# Mutants of a minibinder against a BLUF domain-containing protein

The target was a BLUF domain-containing protein from Acetobacteraceae.

Target sequence: MKSIEWTPKDGSDAGKCFVISRMSAFTADHWARHVVRALARAGANTPREALQSGIVGLSGQSMALFGHMSDEDCDKAFSGLLDCVKIRRDPHNQAIDPAPLIEADISDPNTLPALRAEAFRLNVDFFKAAIYQIYPLIAILRETQPEDAAPPAA

Starting binder sequence: GLHFSPEEAEAFLRNLKDDEILIIEFLLGLPEDQMERVFDRLEEAFRNAGLEEAVRYIRRLRRRVRRIRQ

Predicted starting complex, target first:
Amino acid sequence: MKSIEWTPKDGSDAGKCFVISRMSAFTADHWARHVVRALARAGANTPREALQSGIVGLSGQSMALFGHMSDEDCDKAFSGLLDCVKIRRDPHNQAIDPAPLIEADISDPNTLPALRAEAFRLNVDFFKAAIYQIYPLIAILRETQPEDAAPPAA
Amino acid sequence: GLHFSPEEAEAFLRNLKDDEILIIEFLLGLPEDQMERVFDRLEEAFRNAGLEEAVRYIRRLRRRVRRIRQ
């Protein structure tokens, strides 16, 4: 199972040692299916350019697709990414396994987006494959929308 | 529109079958009218590519998704 250590360089969490892991096969499958359903709901109302930019940006750590989800869908997706994160509170002692993250471990709100981005990047091959397979269906959906033709005159 | 060469149609059918649960979940995420339009386009694209196996598969999938929505 692949994991990385990540340490913020700046801010009030600088120097903390986070351990970010790949999702298990079962967790990755459930997360990918959730994202697919959320994108279907968002795609009914999402401009074509935003969908294409989001899909292209997955390998570049873009999180643009999540911006079109409902709050509930996005919160669930983000919680799944944060579940990949643990912490070494005493990184000098390698005999101690990384511990589950608790709210007190994070003081800087900028740390959370960074952790989510690193978790997503570490798992992107599962999610890119799933989204890539539904991309033609998203394209069909956009072509069947009344407003996906040429911009209206006027 | 969605256009397939015969080779592209066969590859897409294979992908649909390999990840059928994912495709069903996507379709269930759509309002019913949008889901039906997607099925119409898929059937048309496979028919135009001459892949009768895919047309039959899409029709079966469409019936199954309709039952799940019930």

All structures and binding outcomes were predicted from modelled complexes, and none was measured.

## Binder helix 1 and its flanking loops

From what the model said, p.Asp19Asn likely had no effect on binding. It removed a negative charge from helix 1, but neither the mutant nor the starting binder could be placed reliably on the target. The starting binder remained the reference, the best design so far.

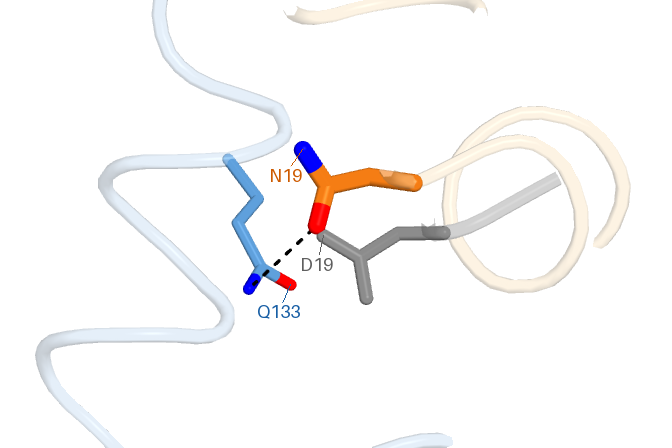
Binder p.Asp19Asn near target Gln133, with the old side chain gray, the new one orange and target residues blue. Throughout, dashed lines are the polar contacts of just the one model drawn; the text counts only contacts that most of the models share.

According to the structural model, p.Leu30Trp decreased binding. It put a bulky ring in the loop after helix 1, though no dependable contacts explained the loss.

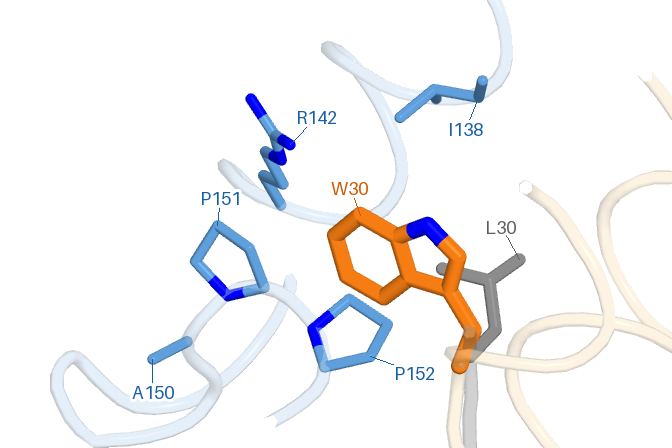
Overlay of p.Leu30Trp near target Ile138, Arg142 and Pro151.

The p.Phe4Leu/p.Asp19Asn/p.Leu22Tyr mutant seemed, in the model, to bind about as strongly as the reference. It lost a ring from the N-terminal loop and a charge from helix 1, which gained a ring. Its position stayed uncertain, and it was not kept.

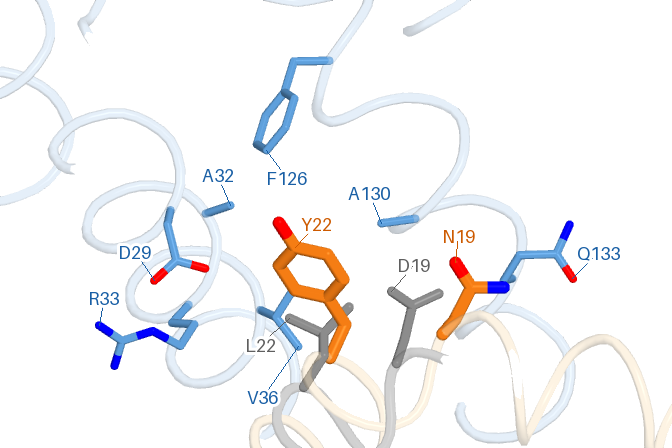
Mutations p.Leu22Tyr and p.Asp19Asn near target Arg33, Val36, Ala130 and Gln133.

Introducing p.Leu22Ala made the binder's predicted binding worse. The shorter side chain may have offered too little nonpolar surface, although no reliable complex supported this.

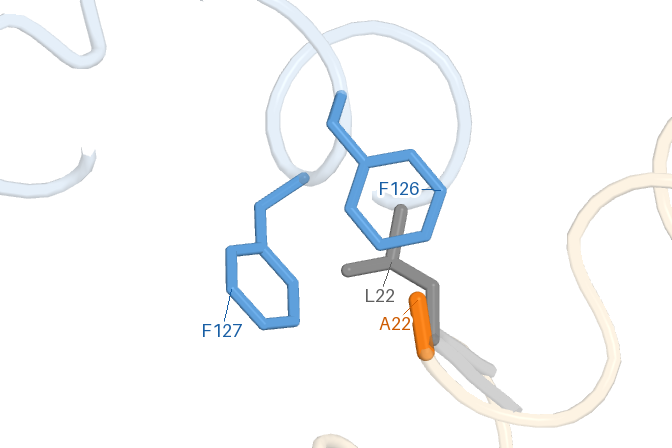
Overlay of p.Leu22Ala near target Phe126 and Phe127.

## Binder helices 1 and 2

The model suggested that p.Phe26Gln/p.Gln34Asp/p.Arg41Ile likely diminished binding. Helix 1 lost an aromatic group and helix 2 became more negative. With the binding geometry unresolved, no single mutation could be blamed.

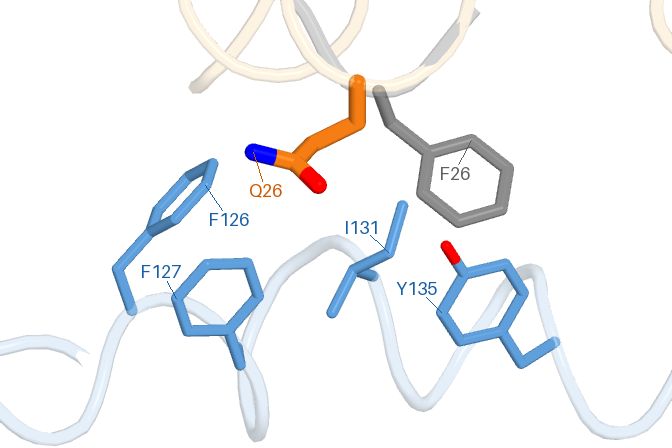
Overlay of p.Phe26Gln near target Phe126, Phe127, Ile131 and Tyr135.

In the structural model, p.Phe26Trp decreased binding. Aromatic character alone was apparently insufficient here. The larger ring may have fitted poorly, but its placement was uncertain.

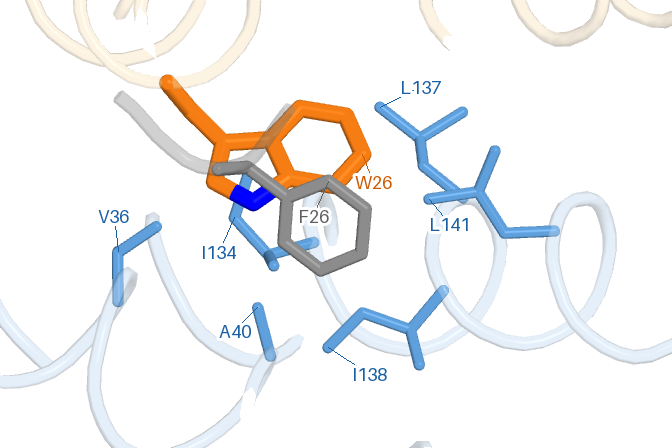
Mutation p.Phe26Trp near target Val36, Ala40, Ile134 and Leu137.

It seemed from the prediction that p.Leu22Phe/p.Phe26Pro/p.Arg41Ser bound less strongly than the reference. Proline lacks the backbone amide hydrogen that a helix needs and could have distorted helix 1. It was not tested alone, however, and no trustworthy complex emerged.

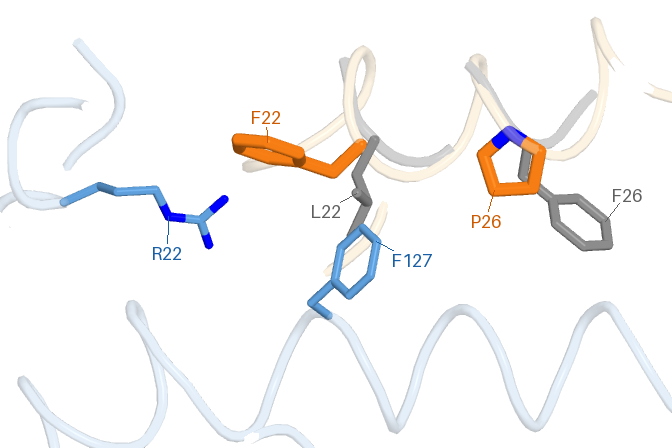
Overlay of p.Leu22Phe and p.Phe26Pro near target Arg22 and Phe127.

With p.Leu2Lys/p.Leu30Ile/p.Gln34Ile, the binder was predicted to bind worse. One loop leucine became charged, another became β-branched, and helix 2 lost a polar group. There were no reliable contacts to separate these effects.

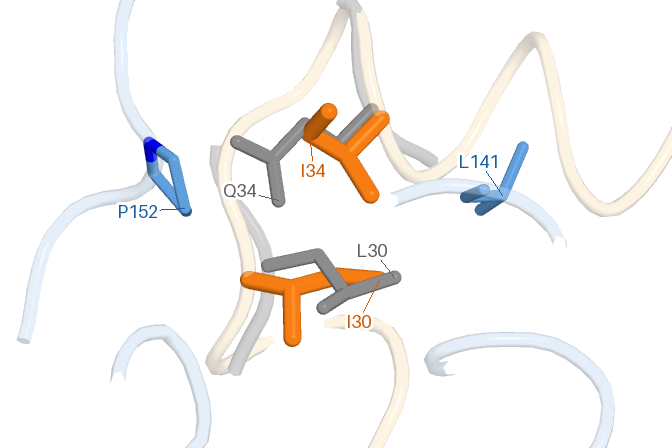
Overlay of p.Gln34Ile and p.Leu30Ile near target Leu141 and Pro152.

By the model's account, p.Leu2Ala/p.Leu22Lys/p.Glu25His likely diminished binding. The mutant gave up two leucines and an acidic side chain. Its docking remained ambiguous, leaving the cause open.

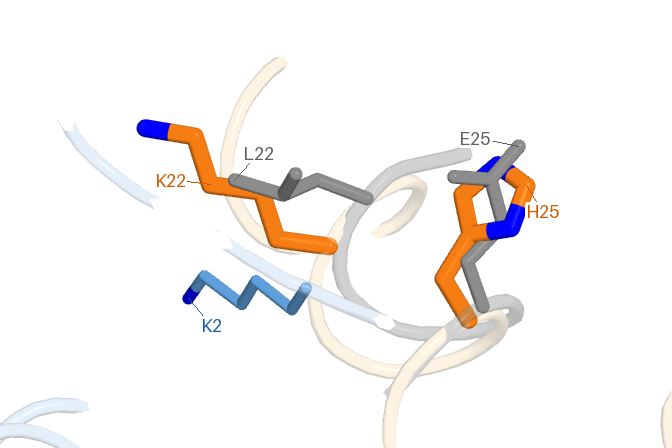
Overlay of p.Leu22Lys and p.Glu25His near target Lys2.

According to the structural model, p.Asp19Tyr left binding unaffected. Like asparagine, tyrosine was tolerated at this position without settling the binder on the target, and it was not retained.

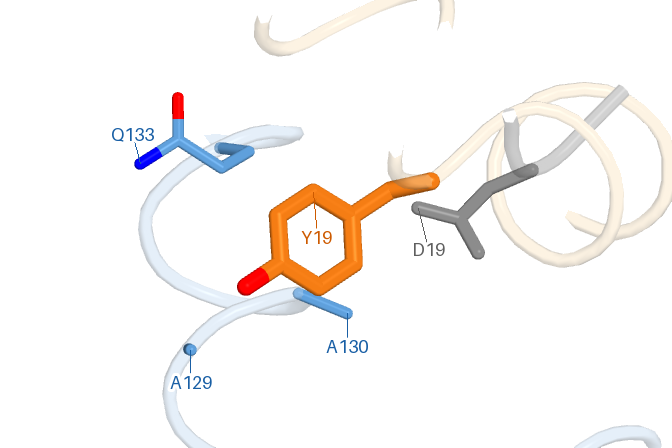
Mutation p.Asp19Tyr near target Ala129, Ala130 and Gln133.

The p.Phe12Trp/p.Asp19Phe/p.Glu25Arg mutant appeared to bind less strongly than the reference in the model. Helix 1 became bulkier and more positive, but the complex was too uncertain to show which change mattered.

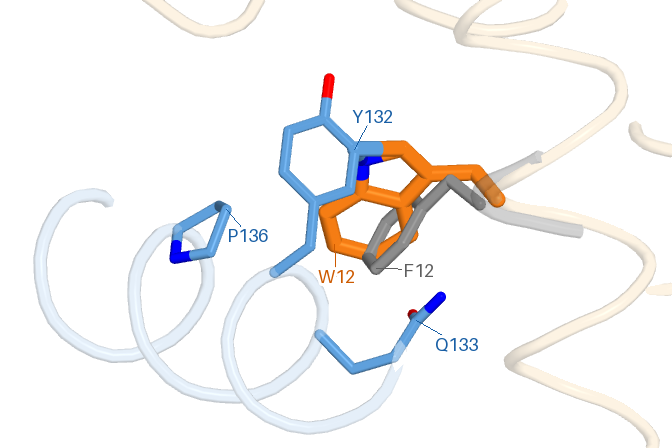
Overlay of p.Phe12Trp near target Tyr132, Gln133 and Pro136.

## The end of binder helix 1 and the adjoining loop

Introducing p.Leu27Phe made predicted binding better, and this mutant became the reference. The binder now took a defined position, with its Phe27 against target Leu137. The broader ring plausibly covered this nonpolar side chain well, or steadied the helix beside it.

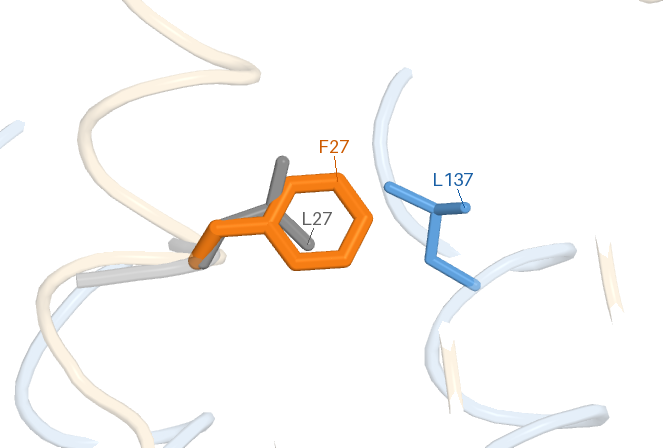
Mutation p.Leu27Phe near target Leu137.

From what the model said, p.Leu28Lys likely diminished binding by a large margin. Binder Leu28 had only grazed target Arg37, yet with lysine the complex lost its defined arrangement. A positive charge beside that arginine may have been repelled, so even a marginal contact could restrict the choice of side chain.

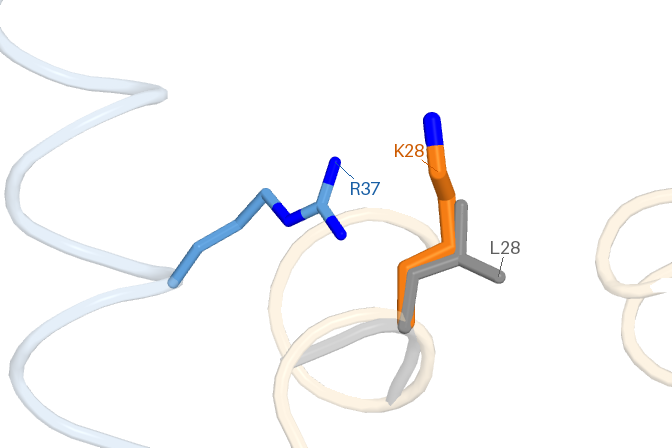
Overlay of p.Leu28Lys near target Arg37.

According to the structural model, p.Pro31Thr greatly increased binding, and it was carried forward with Phe27. Binder Pro31 had rested on target Ala44, whereas threonine made no persistent contact. Elsewhere, binder Arg37 gained packing against target Pro146. Binder Asp19 lost its salt bridge to target Arg33, binder Ile21 left that same arginine, and binder Phe26 left target Val36.

These contacts did not readily explain so large a gain. Removing the rigid proline may have let the loop relax and the helices reseat.

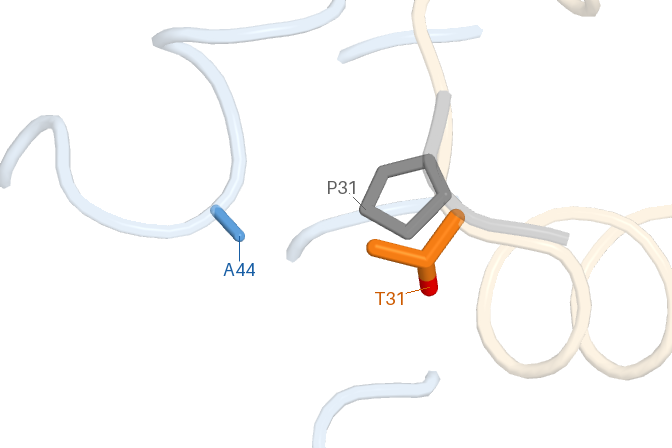
Mutation p.Pro31Thr near target Ala44.

## The binder's helical faces

The p.Asp19Asn/p.Leu22Tyr/p.Arg64Lys mutant was predicted to bind more strongly than the reference and replaced it. Binder Asp19 had formed a backbone hydrogen bond with target Gln133, while Asn19 packed against target Ala130. Binder Tyr22 kept leucine's contacts with target Val36 and Ala130 and also reached Ala32 and Arg33. Binder position 64, in helix 3, had no lasting target contact as either residue. Binder Glu25 gained contact with target Val36, while binder Phe12 left target Leu137 and binder Asn15 lost a backbone hydrogen bond with target Gln133.

The tyrosine's wider coverage was a plausible contributor, but no mutant isolated it. The same mutations at positions 19 and 22 had brought no predicted gain alongside p.Phe4Leu in the starting binder, so their value may have depended on the surrounding sequence.

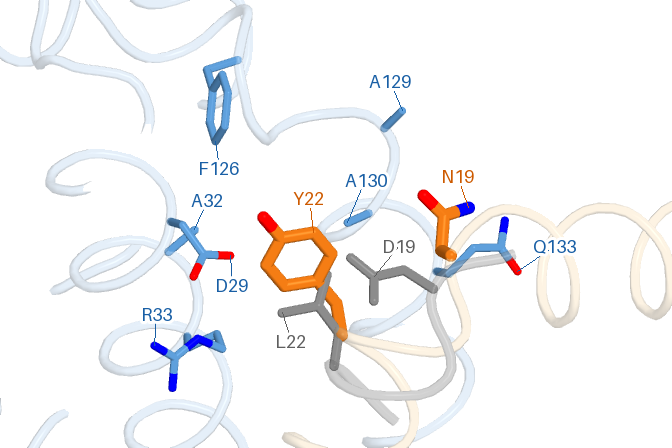
Mutations p.Leu22Tyr and p.Asp19Asn near target Ala32, Arg33, Ala130 and Gln133.

Introducing p.Glu25Arg made predicted binding far worse. Binder Glu25 had lain against target Arg33, Val36 and Arg37, forming a salt bridge with the last. Arginine retained only the Arg33 contact, which brought like charges together. Binder Tyr22 also lost target Val36, and binder Asn19 shifted from target Ala130 to Gln133. Replacing attraction with repulsion probably drove the decline. Both earlier mutants lacking Glu25 had also fared worse, though each carried other changes.

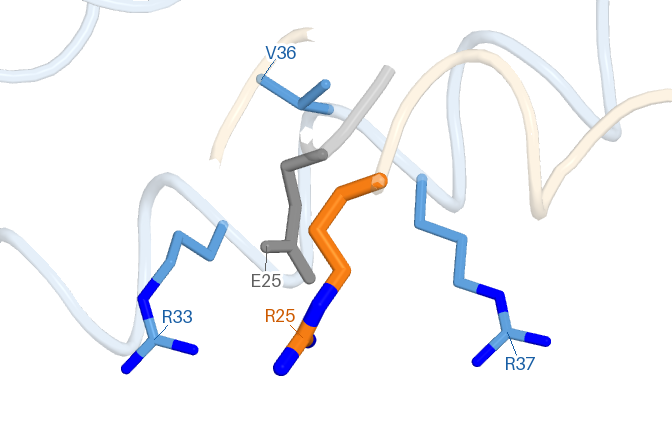
Mutation p.Glu25Arg near target Arg33, Val36 and Arg37.

The model indicated that p.Arg41His likely had no effect on binding, and the reference stood. In helix 2, histidine preserved the arginine's packing on target Ile140 and Thr144 but lost its salt bridge to target Glu143. Binder Gly1 gained a backbone hydrogen bond with that glutamate, and binder Phe12 met target Gln133. Either the salt bridge contributed little or the new contacts offset its loss.

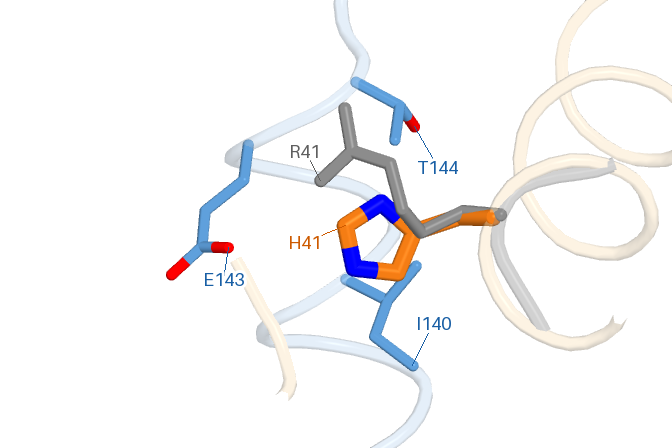
Mutation p.Arg41His near target Ile140, Glu143 and Thr144.

According to the structural model, p.Tyr22Trp left binding essentially unaffected, and it was not adopted. Tryptophan kept the contacts with target Ala32, Arg33 and Ala130, exchanging Val36 for Phe126 and Phe127. Binder Phe12 gained target Gln133 and Leu137, and binder Asn19 gained target Ala129. The site evidently had room for either ring, but additional contacts did not translate into a better prediction.

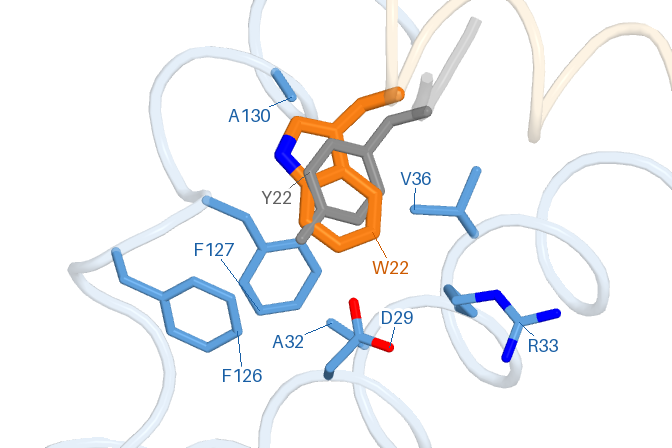
Mutation p.Tyr22Trp near target Arg33, Val36, Phe126 and Phe127.

It seemed from the model that p.Ile23Glu bound far less strongly than the reference. Both side chains lay against target Leu137, and the only contact lost was between binder Asn19 and target Ala130. The likely cost was chemical: a carboxylate pressed against leucine gives up water without gaining a polar partner.

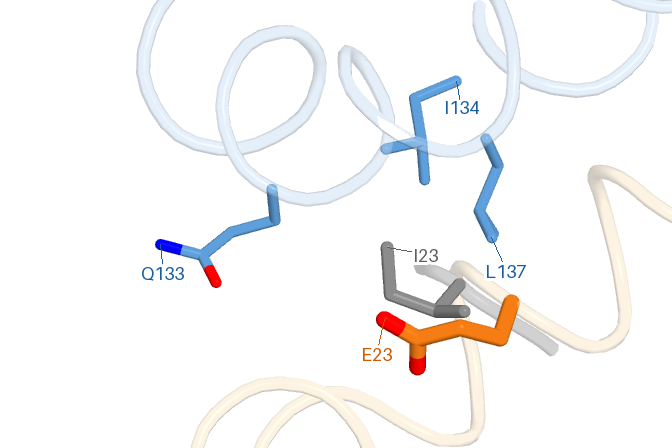
Mutation p.Ile23Glu near target Gln133, Ile134 and Leu137.

## The interface as a whole

The best design carried p.Asp19Asn/p.Leu22Tyr/p.Leu27Phe/p.Pro31Thr/p.Arg64Lys. It was predicted to bind far better than the starting binder, with a confidently modelled interface.

Final binder sequence: GLHFSPEEAEAFLRNLKDNEIYIIEFFLGLTEDQMERVFDRLEEAFRNAGLEEAVRYIRRLRRKVRRIRQ

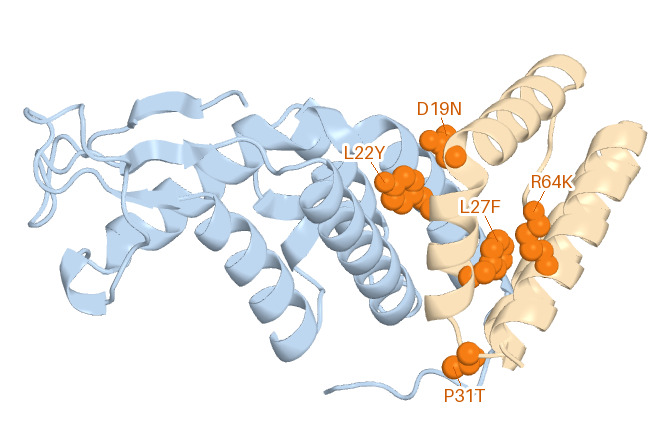
The final complex, with the target pale blue, the binder pale orange and side chains that differ from the start as orange spheres.

The predictions favored nonpolar coverage of the target's helical patch from Ile134 to Leu141. Binder Ile23, Phe26 and Leu42 shared target Leu137, with Phe26 also reaching target Ala40, Ile134 and Ile138. Binder Leu2, Leu30, Gln34 and Val38 helped cover target Ile140 and Leu141. Phenylalanine was preferred at binder position 27 and threonine at 31, although neither held a steady target contact in the final complex, suggesting indirect roles.

Beside this patch, the predictions favored an acidic residue at binder position 25 to pair with target Arg37. They accommodated tyrosine or tryptophan at binder position 22, between target Arg33 and Ala130. Binder position 19 was permissive in the starting design, and position 41 accepted arginine or histidine against target Ile140 and Thr144.

The predictions most clearly disfavored positive charge at binder positions 25 and 28, near the target's arginines, and negative charge at position 23, against target Leu137. Less certain evidence from the starting binder also argued against alanine at position 22 and tryptophan at 26 or 30.